# Two helices against a DNA methylase: worked questions on one interface

Target, a DNA methylase (possibly one domain of it): MKRSPLFSEELGIALGRRNDREYFKWFLASLLFGARISATIAVHTYQAFARHHLLRPRRILDAGWDYLVNPIMREGGYVRYDGRKSTQVLRDCQFLLSEYRGSLSRLHERATDEEDLEAKLLAFYGVGPVTTNIFLRELRPCWAKADPEPLPMVLEAARAVGLDMDAFERKSVAFARIEAGLIRLHKEVR

Binder, a 63-residue minibinder, as it starts: MISKESKDEEQLYKIAAEIFRKLVKDAQKNKNPEESEEIIAELLFLFARFLRFLKKEARRKRQ

Here is the predicted structure of the unmutated complex.
């Protein structure tokens, strides 16, 4: 495939299907990418969740903390703060089930605007602005209220290559792909 | 020897970055917006992969 992939696509997540199963997969991945770990560890850890069929909130809760720490986090190479991350994942799965009946589509529907959508995501345990941005920026084409401000590092990378981000439709798949490419470029510069 | 190869890689990066900037500017000037966006996204992907290759090559030679 010569098309520039989204980070979600590299994990086999198909956000374009516009269903809660794919949204949750990306939410789980975003929790991992938002941690202070390498992207490689985040990818490997997500793949461990996938191999063990732990890609739904109820399945993750049923697996429990011990199983998430070992073998899931262990297989991903997630060795520092693995217990804290496992606690976060479980609490966020419980929160999603309790508050939104397991449906991120319902979370989006209940949000009144872009700011409220971000606020609702920030209400999840351990979810901060970084994780919120990661999650929302690849949902630009799918979720009307998902239009997070591009990170300073994205804008810096755009300037470095002479790219005018204001010339692009923010809600398009192409914009999301350009944003992903700029993130990759930023990580490779220096 | 490491200093020379490090300078060669830096020079290659600068040349590649200059070429890449020109390709992005060209794509941004002359295409309908949808086609321009796709071309730019592919260019960014290729450049990031090129930089990753350079970093891997640099690490391999240091070992």
């Amino acid at each position: 495939m010569k098309r520039s992939p989204l980070f979600s696509e590299e994990l086999g997540i198909a956000l374009g299907r516009r269903n809660d199963r794919e949204y949750f997969k990306w939410f789980l991945a975003s929790l991992l990418f938002g941690a202070r770990i390498s992207a490689t560890i985040a990818v490997h850890t997500y793949q461990a969740f996938a191999r063990h069929h732990l890609l739904r909130p109820r399945r993750i809760l049923d697996a429990g903390w011990d199983y998430l720490v070992n073998p899931i986090m262990r297989e991903g190479g997630y060795v520092r703060y693995d217990g804290r991350k496992s606690t976060q994942v479980l609490r966020d799965c419980q929160f999603l089930l309790s508050e939104y009946r397991g449906s991120l589509s319902r979370l989006h529907e209940r949000a009144t605007d872009e700011e409220d959508l971000e606020a609702k995501l920030l209400a999840f345990y351990g979810v901060g602005p970084v994780t919120t941005n990661i999650f929302l920026r690849e949902l630009r084409p799918c979720w009307a209220k998902a239009d997070p401000e591009p990170l300073p590092m994205v804008l810096e990378a755009a300037r470095a290559v002479g790219l005018d981000m204001d010339a692009f439709e923010r809600k398009s798949v192409a914009f999301a792909r350009i944003e992903a490419g700029l993130i990759r470029l930023h990580k490779e510069v220096r | 020897m490491i200093s020379k190869e490090s300078k060669d890689e830096e020079q290659l990066y600068k040349i590649a970055a200059e070429i890449f900037r020109k390709l992005v500017k060209d794509a941004q000037k002359n295409k309908n917006p949808e086609e321009s966006e796709e071309i730019i996204a592919e260019l960014l992907f290729l450049f990031a992969r090129f930089l990753r290759f350079l970093k891997k090559e640099a690490r391999r030679k240091r070992q």

## The site

Every pose and verdict here is a structure prediction model's opinion of the interface; nothing has been measured in a laboratory.

The target offers a greasy strip made of Val161, Leu163, Phe168, Ala174, Ile178, Leu182 and Leu185. Charged residues border it: Arg3 near the target's start, Arg177 and Arg184 along a helix, and Lys187, Glu188 and Arg190 near its end.

The binder lays two helices on this surface. From helix 1, Phe20, Arg21, Val24 and Gln28 face Val161 to Asp164. From helix 2, Glu37, Ile40 and Leu44 cover the strip, Ala41, Glu42 and Phe45 lie near the target's first residues, and Leu51, Arg52 and Lys55 gather at Glu188. Each candidate below is compared with the parent, the best design so far.

## The end of helix 2, beside Glu188

Candidate 1 carries Leu51Glu. In the parent, Leu51 packs on the target's Glu188. What happens when an acid takes its place?

Prediction: the substitution is damaging, and the parent stays. The model no longer settles on a trustworthy pose, so no new contacts can be read. A likely reason is charge: Glu51 would put a second negative group beside Glu188.

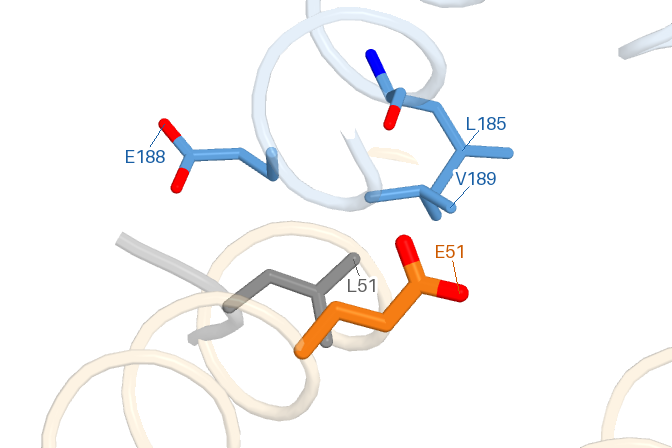
Close-up of Leu51Glu, with the old side chain gray, the new one orange and the target's Leu185, Glu188 and Val189 blue. Dashes in these pictures mark polar contacts in a single prediction; the description keeps to bonds found in a majority of the models.

Candidate 2 pairs Leu44Ile with Leu51Asp. Leu44 packs on the target's Ile178, Gly181 and Leu182, while Leu51 again sits on Glu188. Can the interface absorb both?

Prediction: the pair is expected to diminish binding, and the parent is kept. Again there is no reliable pose. Asp51 may repel Glu188 as Glu51 would, but the share owed to Leu44Ile cannot be separated out.

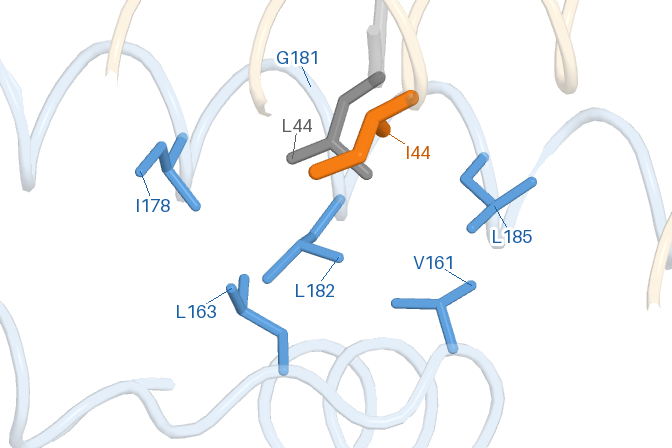
Close-up of Leu44Ile, with the target's Val161, Leu163, Ile178, Gly181, Leu182 and Leu185.

## Around Phe168 and the target's tail

Candidate 3 combines Tyr13Phe and Glu37Phe. Tyr13 only grazes the target's Val189. Glu37 packs on Phe168, Ala174 and Ile178, and its side chain hydrogen-bonds to the backbone of Glu169. Is an aromatic ring a fair exchange for that acid?

Prediction: the pair is tolerated, with no real change, so the parent stays. Phe37 keeps Phe168 and Ala174 but loses Ile178 and the hydrogen bond; Phe13 has no steady contact. Elsewhere, Gln28 gains a hydrogen bond to the backbone of Gly162 and Glu42 a salt bridge with Arg3, while Lys55 no longer packs on Glu188. The ring's greasy contact with Phe168 may offset the lost hydrogen bond.

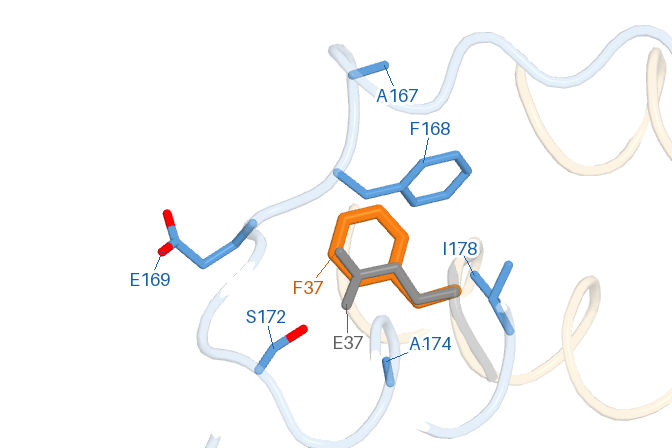
Close-up of Glu37Phe, with the target's Ala167, Phe168, Glu169, Ser172, Ala174 and Ile178.

Candidate 4 joins Ala48Glu to Lys55Arg. Ala48 packs on the target's Arg184. Lys55 packs on Glu188, forms a salt bridge with it and hydrogen-bonds to its backbone. Does it matter which basic residue holds position 55, or whether position 48 is charged?

Prediction: the two together are tolerated, leaving the parent in place. Arg55 repeats every contact of Lys55, plausibly because it keeps the positive charge facing Glu188. Glu48 still packs on Arg184, though no salt bridge appears.

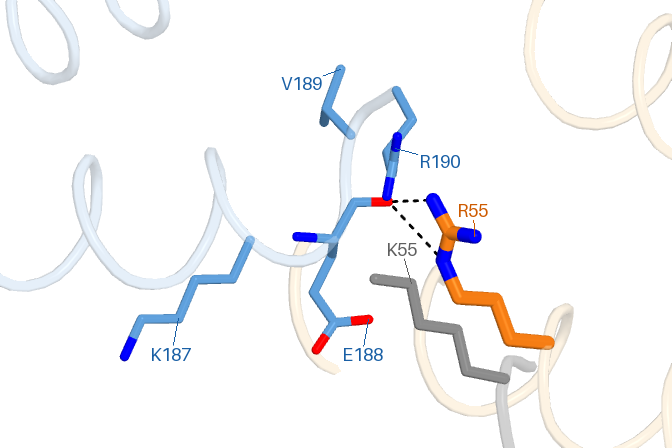
Close-up of Lys55Arg, with the target's Lys187, Glu188, Val189 and Arg190.

## Helix 1 at Val161, and the target's first residues

Candidate 5 carries Arg21Ile and Leu44Tyr. Arg21 packs on the target's Val161 and hydrogen-bonds to the backbone of Arg159 and Ala160; Leu44 covers Ile178, Gly181 and Leu182. Can both sites change character at once?

Prediction: the combination is damaging, and the parent remains. No dependable pose emerges. Tyrosine is bulkier and more polar than leucine, so it may suit the greasy strip poorly, but the pair does not show which substitution does the harm.

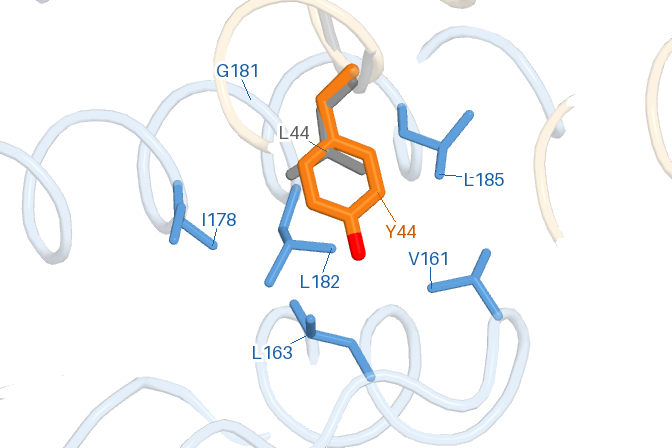
Close-up of Leu44Tyr, with the target's Val161, Leu163, Ile178, Gly181, Leu182 and Leu185.

Candidate 6 is Phe45Gln alone. Phe45 packs on the target's Ser4 and Pro5. Does this edge need an aromatic ring?

Prediction: the substitution is tolerated, about level with the parent, which is kept. Gln45 holds on to Ser4 but not Pro5. Glu42 now packs on Met1, and the hydrogen bond from Ala41's backbone to Ser4 disappears. A polar side chain is probably acceptable beside polar Ser4.

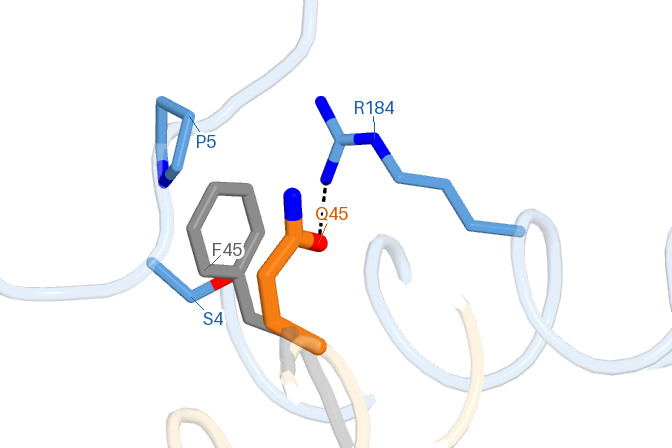
Close-up of Phe45Gln, with the target's Ser4, Pro5 and Arg184.

Candidate 7 returns to position 21 with Arg21Gln alone. The parent's Arg21 has its packing on Val161 and its hydrogen bonds to the backbone of Arg159 and Ala160. How much rests on them?

Prediction: little changes; the substitution is tolerated and the parent stays. Gln21 still packs on Val161, but both hydrogen bonds are gone. Perhaps the remaining packing is enough here, since glutamine is shorter than arginine yet still covers the valine.

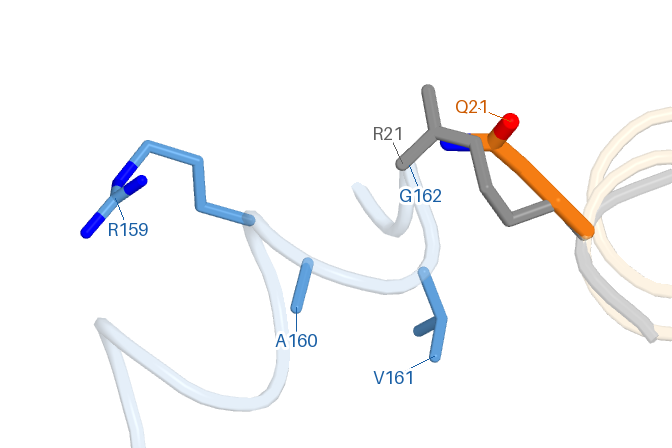
Close-up of Arg21Gln, with the target's Arg159, Ala160, Val161 and Gly162.

Candidate 8 trims two rings, with Phe20Leu and Phe45Ala. Phe20 packs on the target's Val161, and Phe45 on Ser4 and Pro5. Are the rings needed?

Prediction: the pair is tolerated, and the parent is unchanged. Leu20 keeps Val161, as another greasy side chain plausibly would. Ala45 makes no steady contact, and Ala41 no longer packs on Arg177.

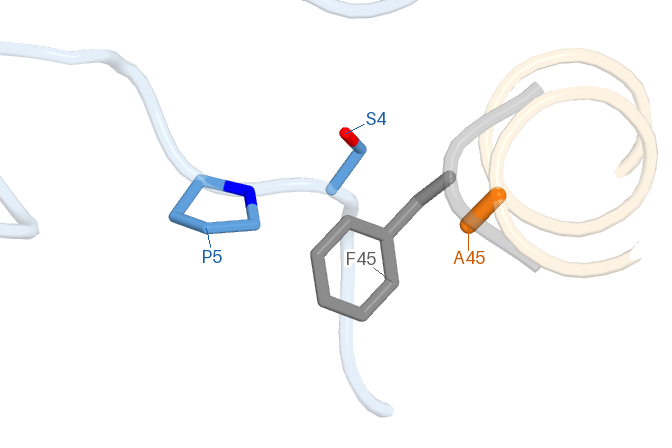
Close-up of Phe45Ala, with the target's Ser4 and Pro5.

Candidate 9 is Glu42Gln, which removes a negative charge. Glu42 packs on the target's Lys2 and Arg3. Is that charge doing important work?

Prediction: binding is modelled as essentially unchanged, so the parent stays. Gln42 still packs on Arg3 but not Lys2. Packing without the charge seems sufficient.

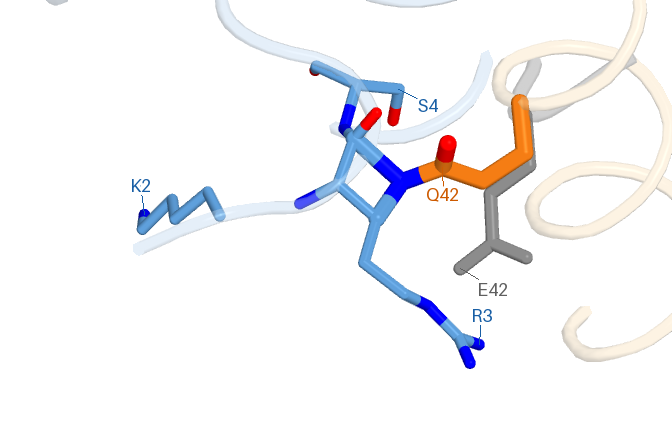
Close-up of Glu42Gln, with the target's Lys2, Arg3 and Ser4.

Candidate 10 goes further at the same position with Glu42Ser, giving up length as well as charge. The starting contacts are the same, Lys2 and Arg3. Does the shorter side chain matter?

Prediction: this too is tolerated, and the parent holds. Ser42 merely skims Met1, Lys2 and Ser4, while Gln28 gains a hydrogen bond to the backbone of Gly162. The small side chain loses reach, but this edge seems to contribute little to the predicted outcome.

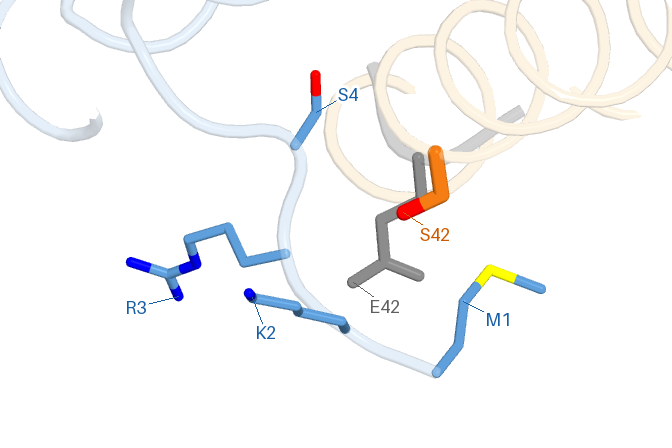
Close-up of Glu42Ser, with the target's Met1, Lys2, Arg3 and Ser4.

Candidate 11 tests Phe45Ala by itself. Phe45's contacts are still Ser4 and Pro5. What does the ring contribute when nothing else changes?

Prediction: no clear difference; the substitution is tolerated and the parent stays. Ala45 has no steady contact. Ala41 loses its backbone hydrogen bond to Ser4 and its packing on Arg177, and Ala48 leaves Arg184. In exchange, Glu38 forms a salt bridge with Arg3 and Leu51 packs on Val189. These gains may balance the losses.

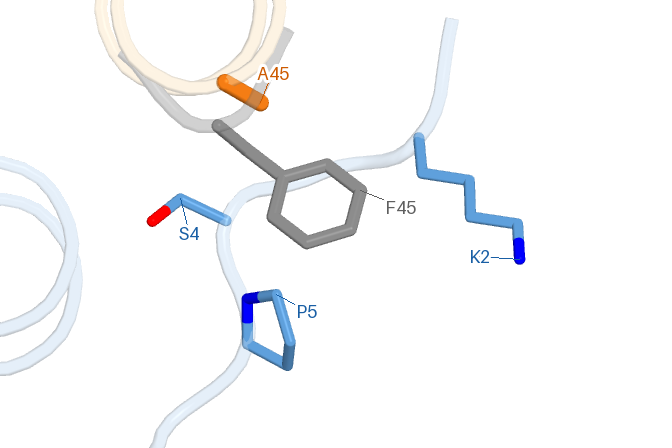
Close-up of Phe45Ala, with the target's Lys2, Ser4 and Pro5.

## The middle of helix 2

Candidate 12 is Ala41Ile. Ala41 packs on the target's Arg177 and Ile178, and its backbone hydrogen-bonds to Ser4. Is there room for a larger greasy side chain?

Prediction: the substitution is advantageous, and this candidate becomes the parent. Ile41 keeps Arg177 and Ile178, though the hydrogen bond to Ser4 is no longer seen. Nearby, Glu42 forms a salt bridge with Arg3, Phe45 shifts from Pro5 to Arg3, and Ala48 from Arg184 to Leu185. Isoleucine probably covers more greasy surface at Ile178 than alanine can.

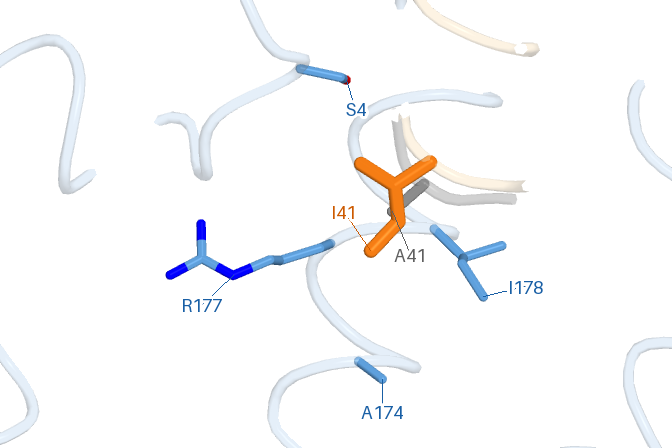
Close-up of Ala41Ile, with the target's Ser4, Ala174, Arg177 and Ile178.

Candidate 13, built on that new parent, has Gln28Arg and Leu44Ala. Gln28 packs on the target's Leu163 and Asp164 and hydrogen-bonds to the backbone of Gly162 and Asp164. Leu44 sits on Ile178, Gly181 and Leu182. What do these two changes cost?

Prediction: the pair is severely damaging, and the parent stays. No trustworthy pose remains. Alanine offers much less greasy surface than leucine, a plausible part of the loss, but Gln28Arg may share the blame.

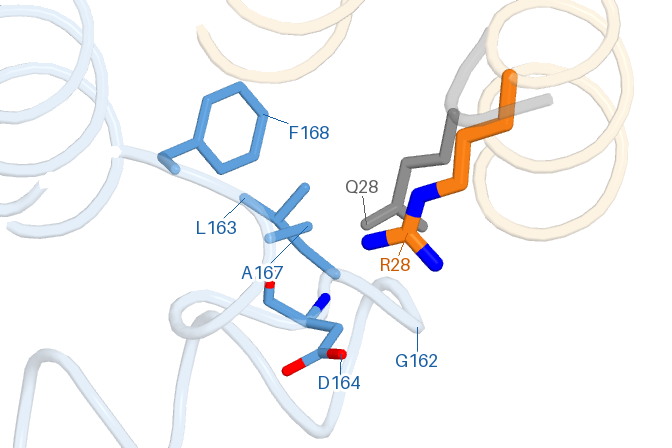
Close-up of Gln28Arg, with the target's Gly162, Leu163, Asp164, Ala167 and Phe168.

Candidate 14 is Ala48Thr. In the current parent, Ala48 packs on the target's Leu185. Does a slightly larger, partly polar side chain help?

Prediction: it is expected to boost binding, and the candidate becomes the parent. Thr48 packs on Arg184 instead of Leu185. One contact replaces another, so the contacts do not explain the gain.

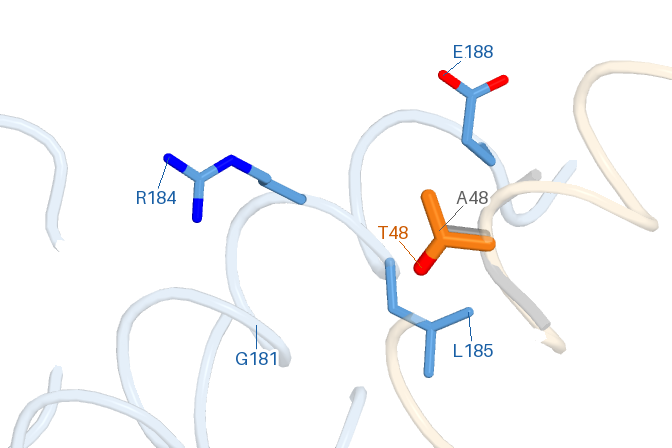
Close-up of Ala48Thr, with the target's Gly181, Arg184, Leu185 and Glu188.

## Val24, and the outer face of helix 2

Candidate 15 is Val24Leu, a small enlargement on helix 1. Val24 packs on the target's Leu163. Does the extra length help?

Prediction: the substitution is tolerated, and the parent is kept. Leu24 packs on Val161 instead of Leu163. Phe20 also packs on Val161 while Phe47 leaves it, and Gln28 gains a hydrogen bond to the backbone of Gly162. One greasy side chain probably serves here about as well as the other.

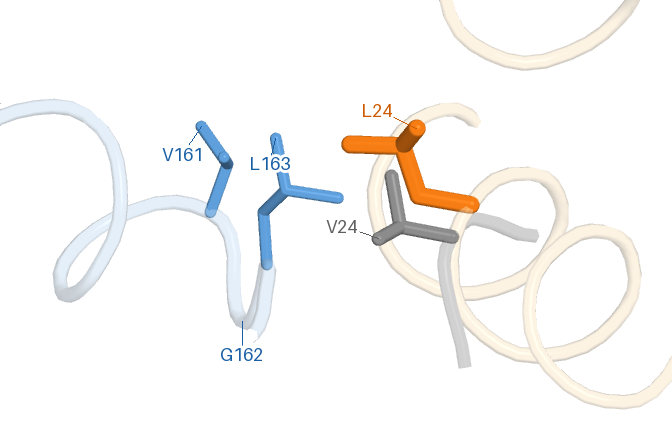
Close-up of Val24Leu, with the target's Val161, Gly162 and Leu163.

Candidate 16 pairs Phe45Ala with Arg52Lys. Phe45 now packs on the target's Arg3. Arg52 packs on Glu188 and forms a salt bridge with it. What follows from trimming one and exchanging the other for a different basic residue?

Prediction: the pair is advantageous, and the candidate becomes the parent. Ala45 has no steady contact, and Lys52 packs on Glu188 without a listed salt bridge. Tyr13 now packs on Arg190, and Arg21 hydrogen-bonds to the backbone of Arg159. The contacts do not settle why the pair helps. Phe45Ala alone was neutral in an earlier parent, and Arg52Lys has no test of its own.

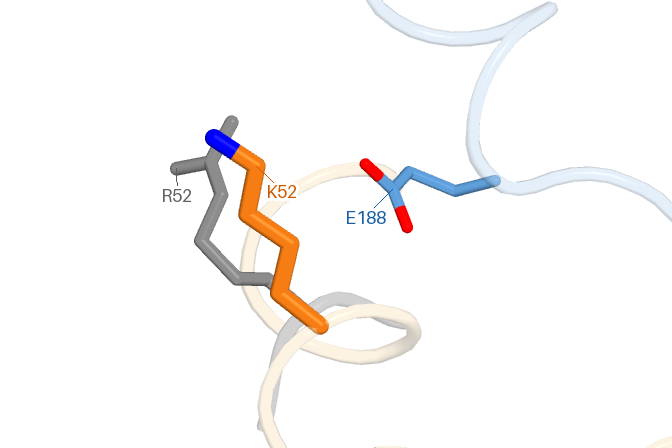
Close-up of Arg52Lys, with the target's Glu188.

## The resulting design

Candidate 16 is the overall best, predicted to be far better than the starting design, with a confident pose. It carries Ala41Ile, Phe45Ala, Ala48Thr and Arg52Lys.

Final binder: MISKESKDEEQLYKIAAEIFRKLVKDAQKNKNPEESEEIIIELLALFTRFLKFLKKEARRKRQ

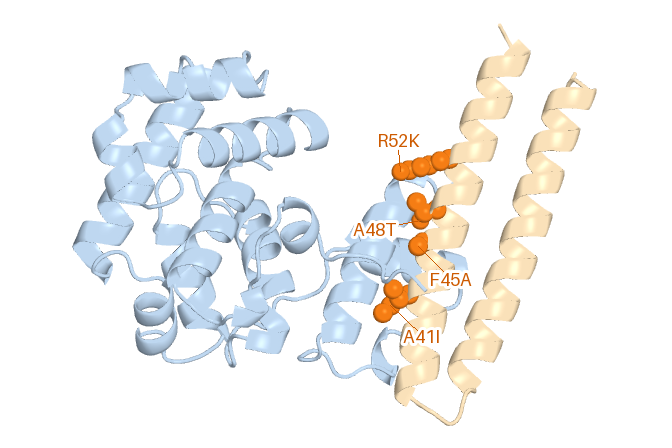
The whole final complex, target pale blue and binder pale orange, with the side chains that differ from the start shown as orange spheres.

## What this target wants from a binder

The predictions favor a greasy core on helix 2. Ile40, Ile41 and Leu44 cover the strip around Ile178, and Phe47 reaches Val161 and Leu185. At position 41, isoleucine is favored over alanine. Leucine is the safe choice at 44: isoleucine, tyrosine and alanine all appear in losing candidates, though always alongside another substitution.

Near Glu188, the predictions favor a greasy residue at 51 and basic ones at 52 and 55. An acid at 51 is best avoided; glutamate fails there alone, and aspartate fails in a pair. Lysine and arginine both look workable at 55.

On helix 1, a greasy residue at 24 and glutamine at 28 suit the Val161 to Asp164 stretch, although the case against arginine at 28 is clouded by its partner. Position 21 accepts glutamine; isoleucine there is seen only in a failed pair.

The edge near the target's first residues is forgiving. Position 42 tolerates glutamate, glutamine or serine, and position 45 does not need its ring. Threonine is favored at 48, for reasons the contacts leave open.